Researcher: The target is a TetR-family transcriptional regulator from Streptomyces, with this sequence: MDVMSSERNGQSTRLPAGTPFDDTAHLKQQRAIRTRGTILNAAAAAFATDGFPQVTIKDIADGAEMTKGAVYFHFPNKEALAVAVLEEFYRRMQEAVNGALEHGDPTSPTTVVDVMRRLARAFHEDVFIHAGARLQIERPYIKAELPVPYVGTLKVLTELLDQCRTAGNLPKSTKPEALARALGSAVFGAQHISWVLNDREDIVERVEEIIDAFVPLH

The starting minibinder is: DDDNDSELDYDLDDPDLDPDEVVERLTGQADKLLERAKAAGPGTKKAKRYRKRALKIIRRIRRAFKKFGGPGPPQMEIDLKEMEKELRKV

The two are predicted to dock like this:
């Protein structure tokens, strides 16, 4: 299910498994999906490097090795590209969280720590995470409806911390919402400072320091 | 100089066409022809030939966008009009 774009003209065009690969409609759909992904990767790289206000459609087209016209065929303006990059950012943030939850015991602080470590790795390695983090700061310049920032990750952290406390694995005095806000704020600040000072090379170490300072593992 | 615009005279009703390829090739050719028209120098026969070819390609771009239902954003039409304005100066 592709939930990233309103450009789906009402329906998925994915055919049943029995359809021959030489079906031209199927091949055209696969090429369109790949082309859209190429444009989005170029947009994410440009937004991460130069910031939304400075980036032009021409910059994105050049990065994708395409014409402006070919980019416009998929995205009507720079704002639509920023929305699509942010949607991909949230999907990748959710994938990192889900990875920790898939095998983790939600009553153990080690699951919260694994969430934080996976997010740190994403902030280090993923161009869509780089772009998304920068776009959050640049929201005043983006004339489009954007997803509400921060709330989803804070909700997951709060729920995990509450379960840890209820299970007796954190002090009874723990305030899950306040601790989740402190962790979220610290990680966002750390990724920003790491980006500005060290090109994100130290973000994993900075997040380990945050974990050590705020998450009592006993 | 030996490229052939006839390969880009697409039958837009052809169900085998790939819209991404059509749009990319047409817009790429228009960009190339504009650059060549400018480089040839205003008023030359060569510049006039490139101008004529570029204007034809621009009309094909508009038809392709209309046929394939692309977003057709105002900025694209602004860009096409600017290309036509530049071509009229040659």
């Amino acid at each position: 299910m592709d939930v990233m774009s309103s450009e789906r003209n009402g329906q998925s065009t994915r055919l049943p498994a029995g359809t021959p690969f030489d079906d031209t409609a199927h091949l055209k759909q696969q090429r369109a999906i790949r082309t859209r992904g190429t444009i989005l990767n170029a947009a994410a790289a440009a937004f991460a490097t130069d910031g939304f206000p400075q980036v032009t459609i021409k910059d994105i087209a050049d990065g994708a090795e395409m014409t402006k016209g070919a980019v416009y065929f998929h995205f009507p303006n720079k704002e639509a590209l920023a929305v699509a990059v942010l949607e991909e950012f949230y999907r990748r943030m959710q994938e990192a969280v889900n990875g920790a939850l898939e095998h983790g015991d939600p009553t153990s602080p080690t699951t919260v720590v694994d969430v934080m470590r996976r997010l740190a790795r994403a902030f280090h390695e993923d161009v869509f995470i780089h772009a998304g983090a920068r776009l959050q700061i640049e929201r005043p310049y983006i004339k489009a409806e954007l997803p509400v920032p921060y709330v989803g990750t804070l909700k997951v952290l709060t729920e995990l911390l509450d379960q840890c406390r209820t299970a007796g694995n954190l002090p009874k005095s723990t305030k899950p919402e306040a601790l989740a806000r402190a962790l979220g704020s610290a990680v966002f600040g750390a990724q920003h400072i790491s980006w500005v000072l060290n090109d994100r090379e130290d973000i994993v170490e900075r997040v380990e320091e945050i974990i050590d300072a705020f998450v009592p593992l006993h | 100089d030996d490229d052939n615009d006839s390969e880009l005279d697409y039958d837009l009703d052809d169900p085998d066409l790939d819209p991404d390829e059509v749009v990319e090739r047409l817009t790429g050719q228009a960009d190339k022809l504009l650059e060549r028209a400018k480089a040839a120098g205003p008023g030359t026969k060569k510049a006039k030939r490139y101008r004529k070819r570029a204007l034809k390609i621009i009309r094909r771009i508009r038809r392709a966008f209309k046929k394939f239902g692309g977003p057709g954003p105002p900025q694209m039409e602004i860009d096409l009009k600017e290309m036509e304005k530049e071509l009229r100066k040659v």

Modeller: All structures and binding outcomes here come from computation, not measurement.

Researcher: What does D to W at position 18 of the binder do?

Modeller: The calculation disfavors it. In the parent, this loop aspartate forms a salt bridge with the target's R31. Tryptophan instead lies against target L27, K28 and R31, while binder D20 takes up a salt bridge with R31. The added packing apparently does not repay the loss of charge at 18.

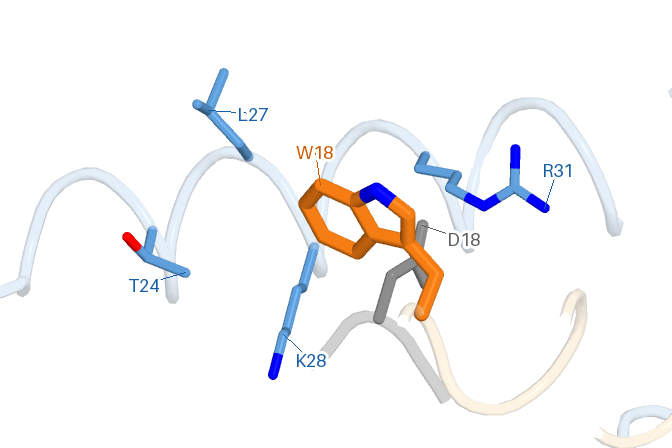
D to W at position 18, with the old side chain gray, the new one orange, and target T24, L27, K28 and R31 blue. Each close-up shows one of several predicted models, with close polar atoms joined by dashes; the text goes by what most predictions agree on, which may be fewer bonds.

Researcher: And D to V at position 18 together with F to W at position 68?

Modeller: This mutant is disfavored too. Valine touches target K28 and R31 but cannot form the salt bridge, and the tryptophan in helix 2 meets target F73 as the phenylalanine does. The lost charge pair is a plausible cause, though the substitutions are not separated here.

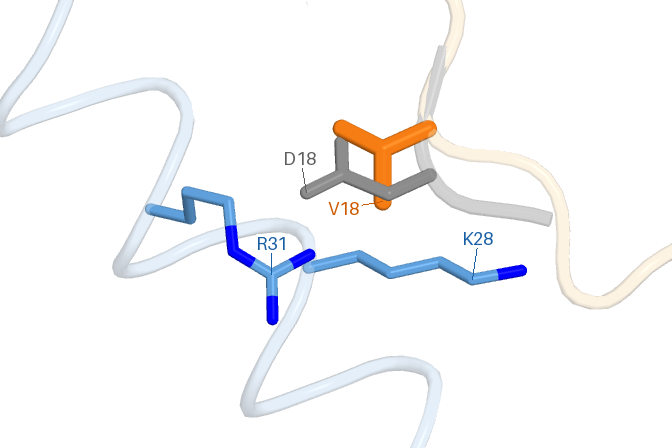
D to V at position 18, beside target K28 and R31.

Researcher: What about L to Y at position 17?

Modeller: It is disfavored. This loop residue hydrogen-bonds to target K28 through its backbone, and tyrosine keeps that bond. Binder E24 even gains contact with target M66, so the contacts do not explain the result.

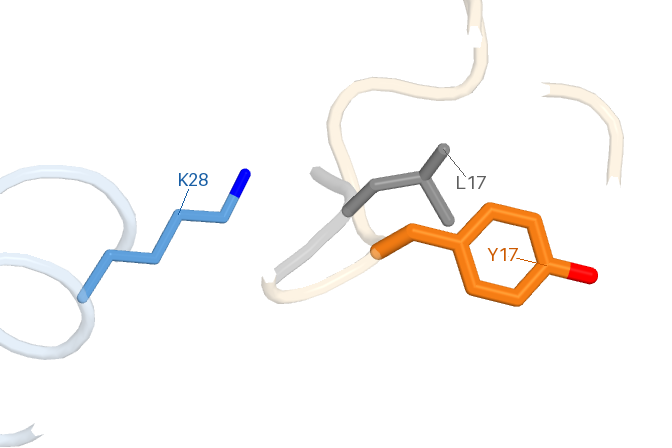
L to Y at position 17, with target K28.

Researcher: How does F to Y at position 65 fare?

Modeller: The calculation has no real preference, so the parent stays. The ring in helix 2 still rests on target F73, and the new hydroxyl bonds to the backbone of target G69. That bond may only offset the cost of taking the hydroxyl out of water.

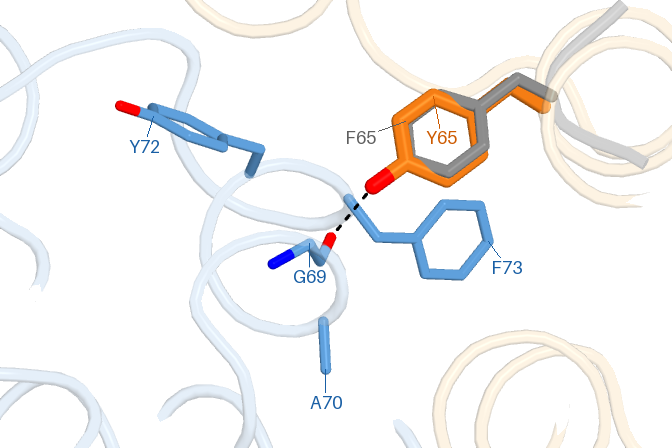
F to Y at position 65, near target G69, A70, Y72 and F73.

Researcher: What happens with D to H at position 20?

Modeller: It is favored, and this mutant becomes the parent. The aspartate in helix 1 touches target T35 and F73 and hydrogen-bonds to target H74. Histidine keeps that bond and lies against target T35, M66 and H74, while binder E24 also reaches M66. A ring that can both pack and hydrogen-bond seems to suit this partly nonpolar patch better than a carboxylate.

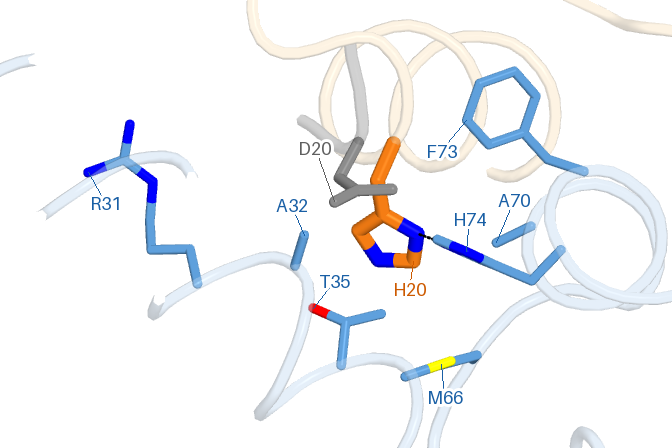
D to H at position 20, among target T35, M66, F73 and H74.

Researcher: And H to D at position 20, with Q to F at position 75?

Modeller: The pair is strongly disfavored. Back as aspartate, residue 20 keeps its hydrogen bond but loses its packing against target M66 and H74. In helix 3, residue 75 shifts from target Y72 to target P76, and binder P73 loses touch with both. Undoing a favored substitution probably costs something, but the phenylalanine's share is unknown.

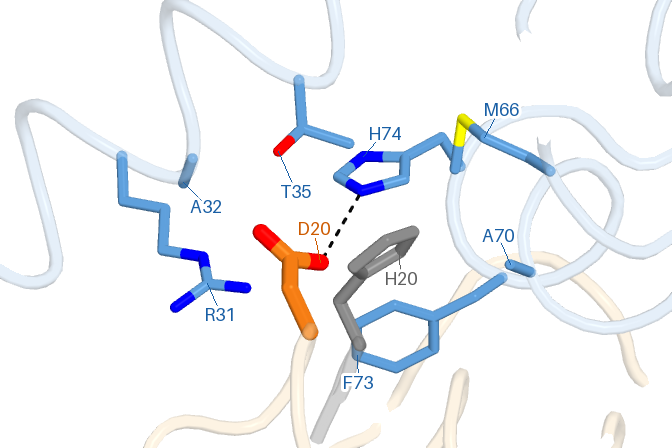
H to D at position 20, with target T35, M66, F73 and H74.

Researcher: What of T to S at position 27?

Modeller: The calculation favors it, so serine is carried forward alongside the histidine. Threonine, in helix 1, hydrogen-bonds to target T67 and touches T67 and G69, whereas serine only touches T67. Binder E24 gains contact with target T67, and binder D79 with target Y72, though some packing elsewhere is lost. The smaller side chain may let the helix settle differently, but the contacts give no clear reason.

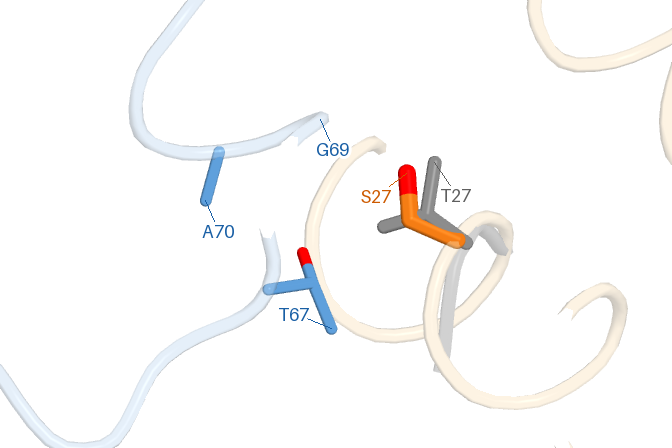
T to S at position 27, next to target T67, G69 and A70.

Researcher: How about Q to M at position 75?

Modeller: That is heavily disfavored. Methionine lies against target Y72 just as glutamine does, and binder H20 and M76 gain contacts with target A70 and G69, respectively. Nothing in these contacts accounts for so large a drop.

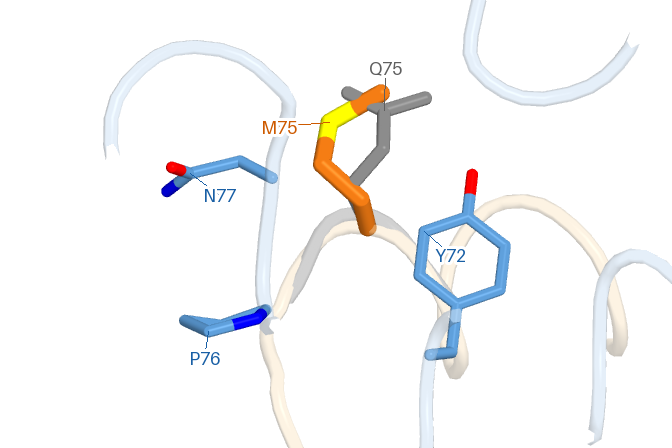
Q to M at position 75, near target Y72, P76 and N77.

Researcher: What does L to W at position 17 give?

Modeller: A strongly disfavored mutant. The parent's leucine has its backbone bond to target K28, but with tryptophan the binder cannot be placed reliably on the target, so there are no new contacts to interpret. The bulky ring might disturb the loop's shape.

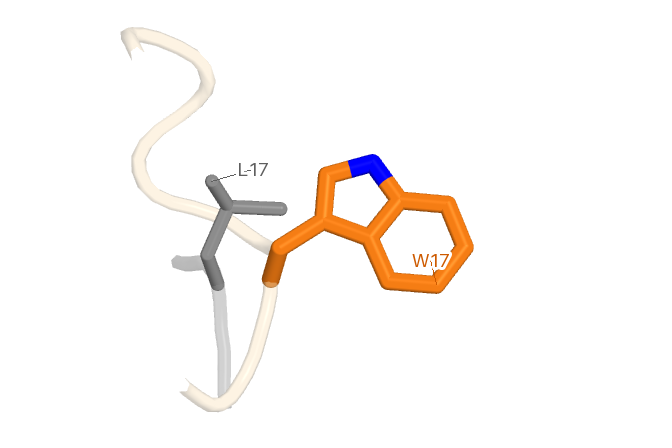
L to W at position 17, with the mutant laid onto the parent's pose.

Researcher: And H to Y at position 20?

Modeller: The calculation disfavors it by a wide margin. Tyrosine touches target T35 and A70, but gives up the hydrogen bond to target H74 and the contact with target M66, which binder E24 also loses. The longer side chain probably cannot put its polar group where histidine or aspartate can.

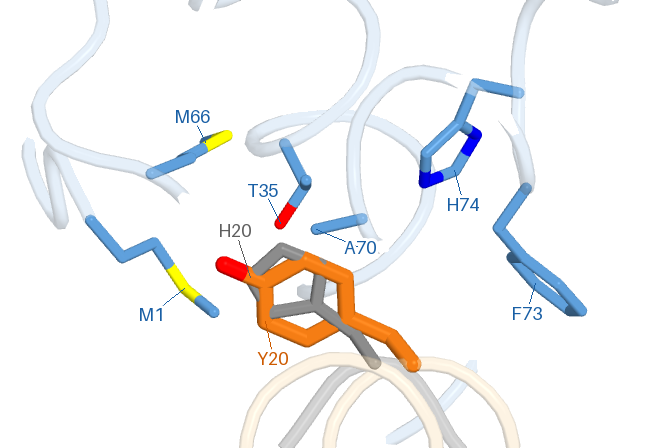
H to Y at position 20, among target T35, M66, A70, F73 and H74.

Researcher: What about L to M at position 17?

Modeller: It is strongly disfavored as well. The backbone bond to target K28 disappears, and methionine only grazes that lysine. Since tyrosine and tryptophan also fall behind, leucine's branched shape may help arrange the loop in a way that hydrophobicity alone does not.

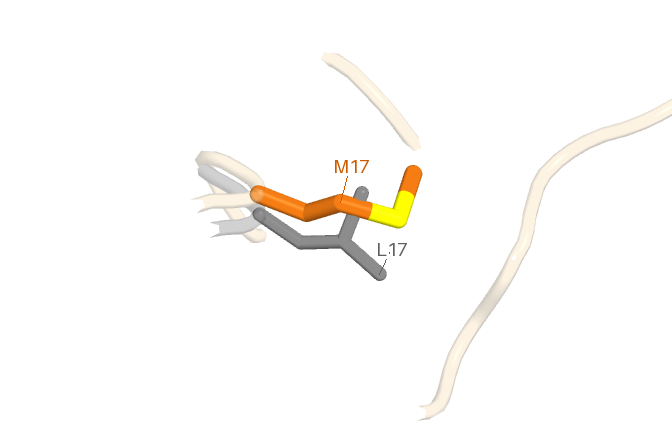
L to M at position 17 of the binder.

Researcher: How do D to S at position 18 and F to S at position 65 do together?

Modeller: They are sharply disfavored, and no trustworthy arrangement of the complex emerges. In the parent, D18 pairs with target R31, and F65 sits against target Y72 and F73. Serine offers neither a charge nor a ring, so either loss, or both, could be responsible.

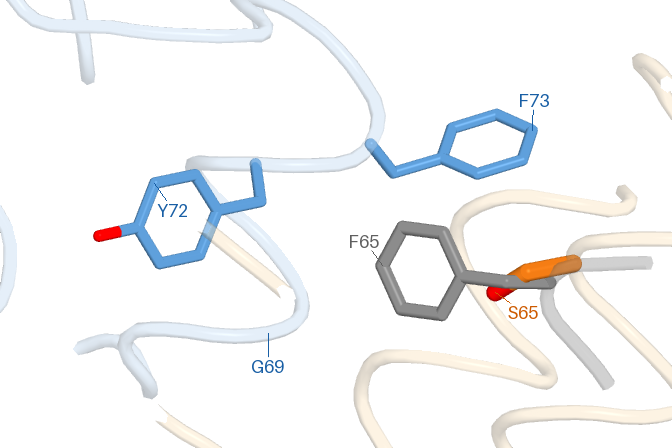
F to S at position 65, with target G69, Y72 and F73.

Researcher: And V to I at position 23, with P to Q at position 73?

Modeller: This mutant is favored, and both substitutions enter the parent. Isoleucine in helix 1 covers target G69 and F73, as valine does. In helix 3, the proline's packing against target Y72 and P76 gives way to a glutamine that just brushes Y72. Meanwhile binder H20 gains target A70 and F73, and binder P71 gains target P76. Isoleucine may fill the space better, or removing proline may let its neighbours adjust, but neither can be credited alone.

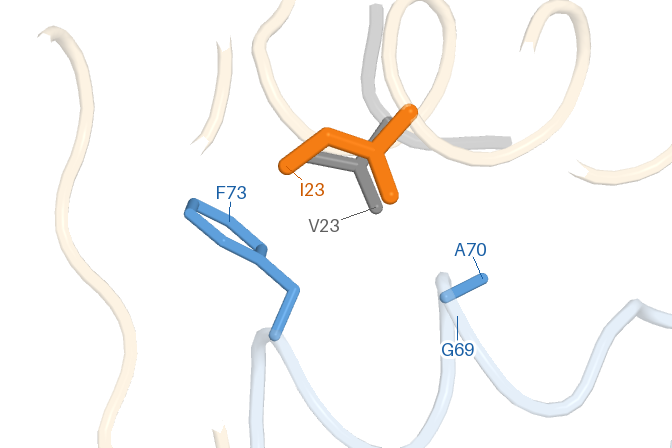
V to I at position 23, beside target G69, A70 and F73.

Researcher: What does Q to A at position 75 do?

Modeller: It comes out about level, and glutamine stays. Alanine still touches target Y72, which suggests that the glutamine's amide adds little. Methionine's earlier penalty is therefore unlikely to come simply from losing that amide.

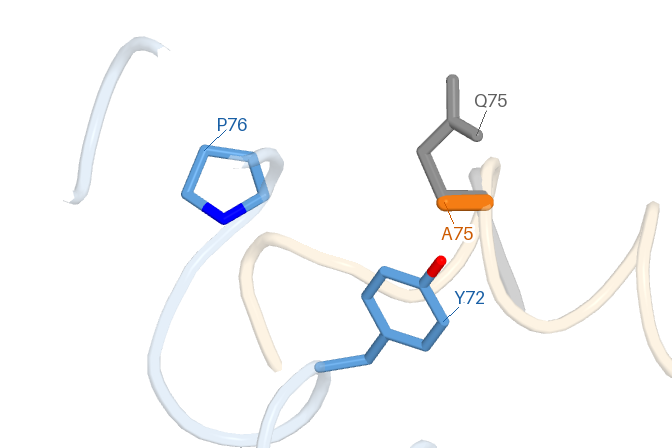
Q to A at position 75, near target Y72 and P76.

Researcher: And D to Y at position 79?

Modeller: The calculation disfavors it. This helix 3 aspartate forms a salt bridge with target K68, whereas tyrosine merely leans on the lysine. Binder H20 also trades packing against target F73 for H74. As at position 18, an acid seems a better partner for a basic residue than a large neutral ring.

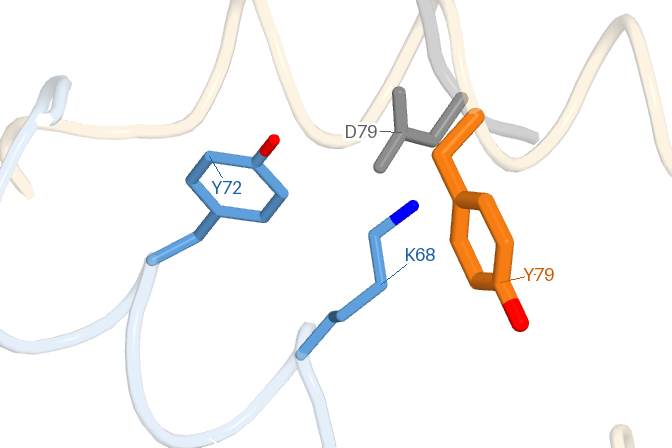
D to Y at position 79, with target K68 and Y72.

Researcher: What about F to W at position 68 by itself?

Modeller: It is neither favored nor disfavored, so the parent is unchanged. Either ring rests against target F73, although binder H20 loses its contact there. This tolerance hints that valine at 18 is the costly part of the earlier pair, but the parent differs between the comparisons.

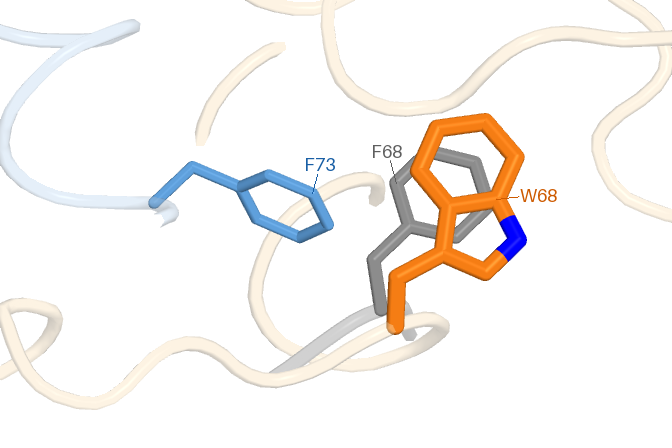
F to W at position 68, beside target F73.

Researcher: How does F to R at position 65 fare with D to T at position 79?

Modeller: The combination is strongly disfavored. Its placement on the target is too uncertain to read contacts from. Arginine puts a charge where the parent's ring meets target Y72 and F73, and threonine removes the charge that pairs with target K68. Both could plausibly contribute.

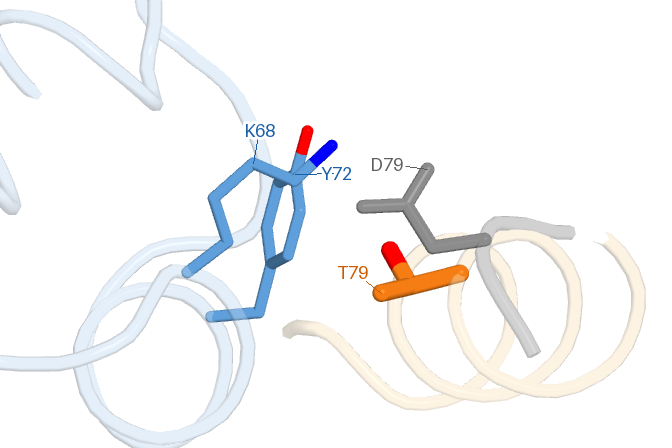
D to T at position 79, with target K68 and Y72.

Researcher: And H to Y at position 20, plus E to M at position 24?

Modeller: The calculation heavily disfavors this mutant. Both helix 1 positions keep their packing partners, but tyrosine loses the hydrogen bond to target H74, and methionine loses glutamate's bonds to the side chain and backbone of target T67. Binder I23 and F68 also come away from target F73. Packing seems not to replace these polar bonds, though tyrosine is already strongly disfavored alone, so methionine's part is unclear.

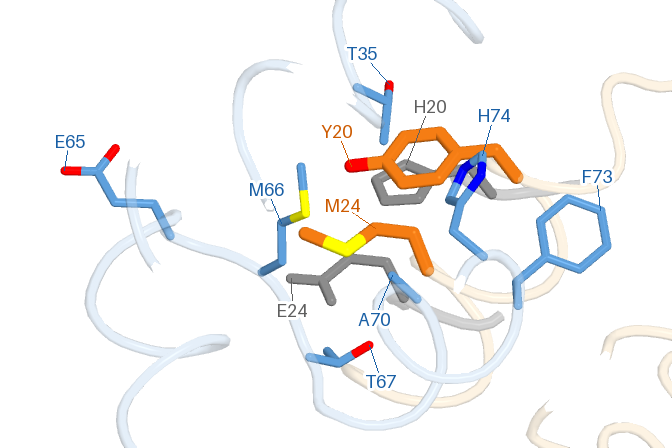
H to Y at position 20 and E to M at position 24, among target T35, M66, T67, A70, F73 and H74.

Researcher: Which design is best overall?

Modeller: The one carrying D to H at position 20, V to I at position 23, T to S at position 27 and P to Q at position 73. It is strongly favored over the start, and its interface is predicted with confidence. Its sequence is: DDDNDSELDYDLDDPDLDPHEVIERLSGQADKLLERAKAAGPGTKKAKRYRKRALKIIRRIRRAFKKFGGPGQPQMEIDLKEMEKELRKV

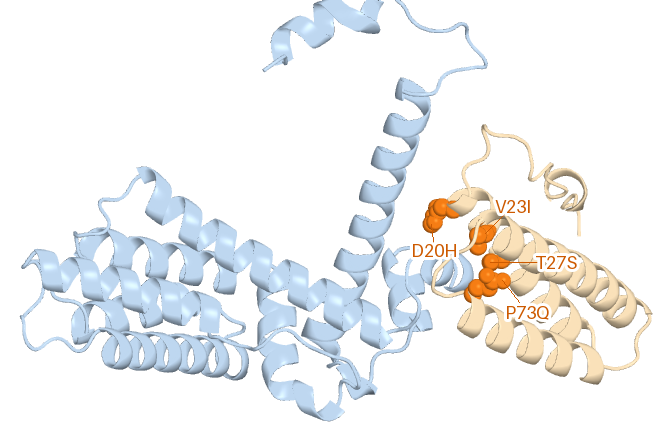
The whole final complex, with the target pale blue, the binder pale orange and the side chains that differ from the start as orange spheres.

Researcher: So what does this target want from a binder?

Modeller: The predictions favor a largely nonpolar cover for the target's Y72 and F73, supplied by binder P19, I23, F65, F68, P71 and M76. Positions 65 and 68 accept other aromatics, tyrosine and tryptophan respectively, without gain. Serine or arginine at 65 is best avoided, though each appears only alongside another substitution.

Around that core, they favor matched polar groups: aspartates at binder 18 and 79 facing target R31 and K68, and histidine at 20, which packs while bonding to target H74. Binder E24 hydrogen-bonds to target T67, with serine preferred over threonine nearby at 27. The backbones of binder P15 and G72 add bonds to target K28 and Y72.

The calculation disfavors trading either salt bridge for neutral bulk, putting tyrosine at 20 or methionine at 75, and replacing leucine 17 with tyrosine, tryptophan or methionine. On this surface, a larger side chain or an extra contact does not by itself improve predicted binding.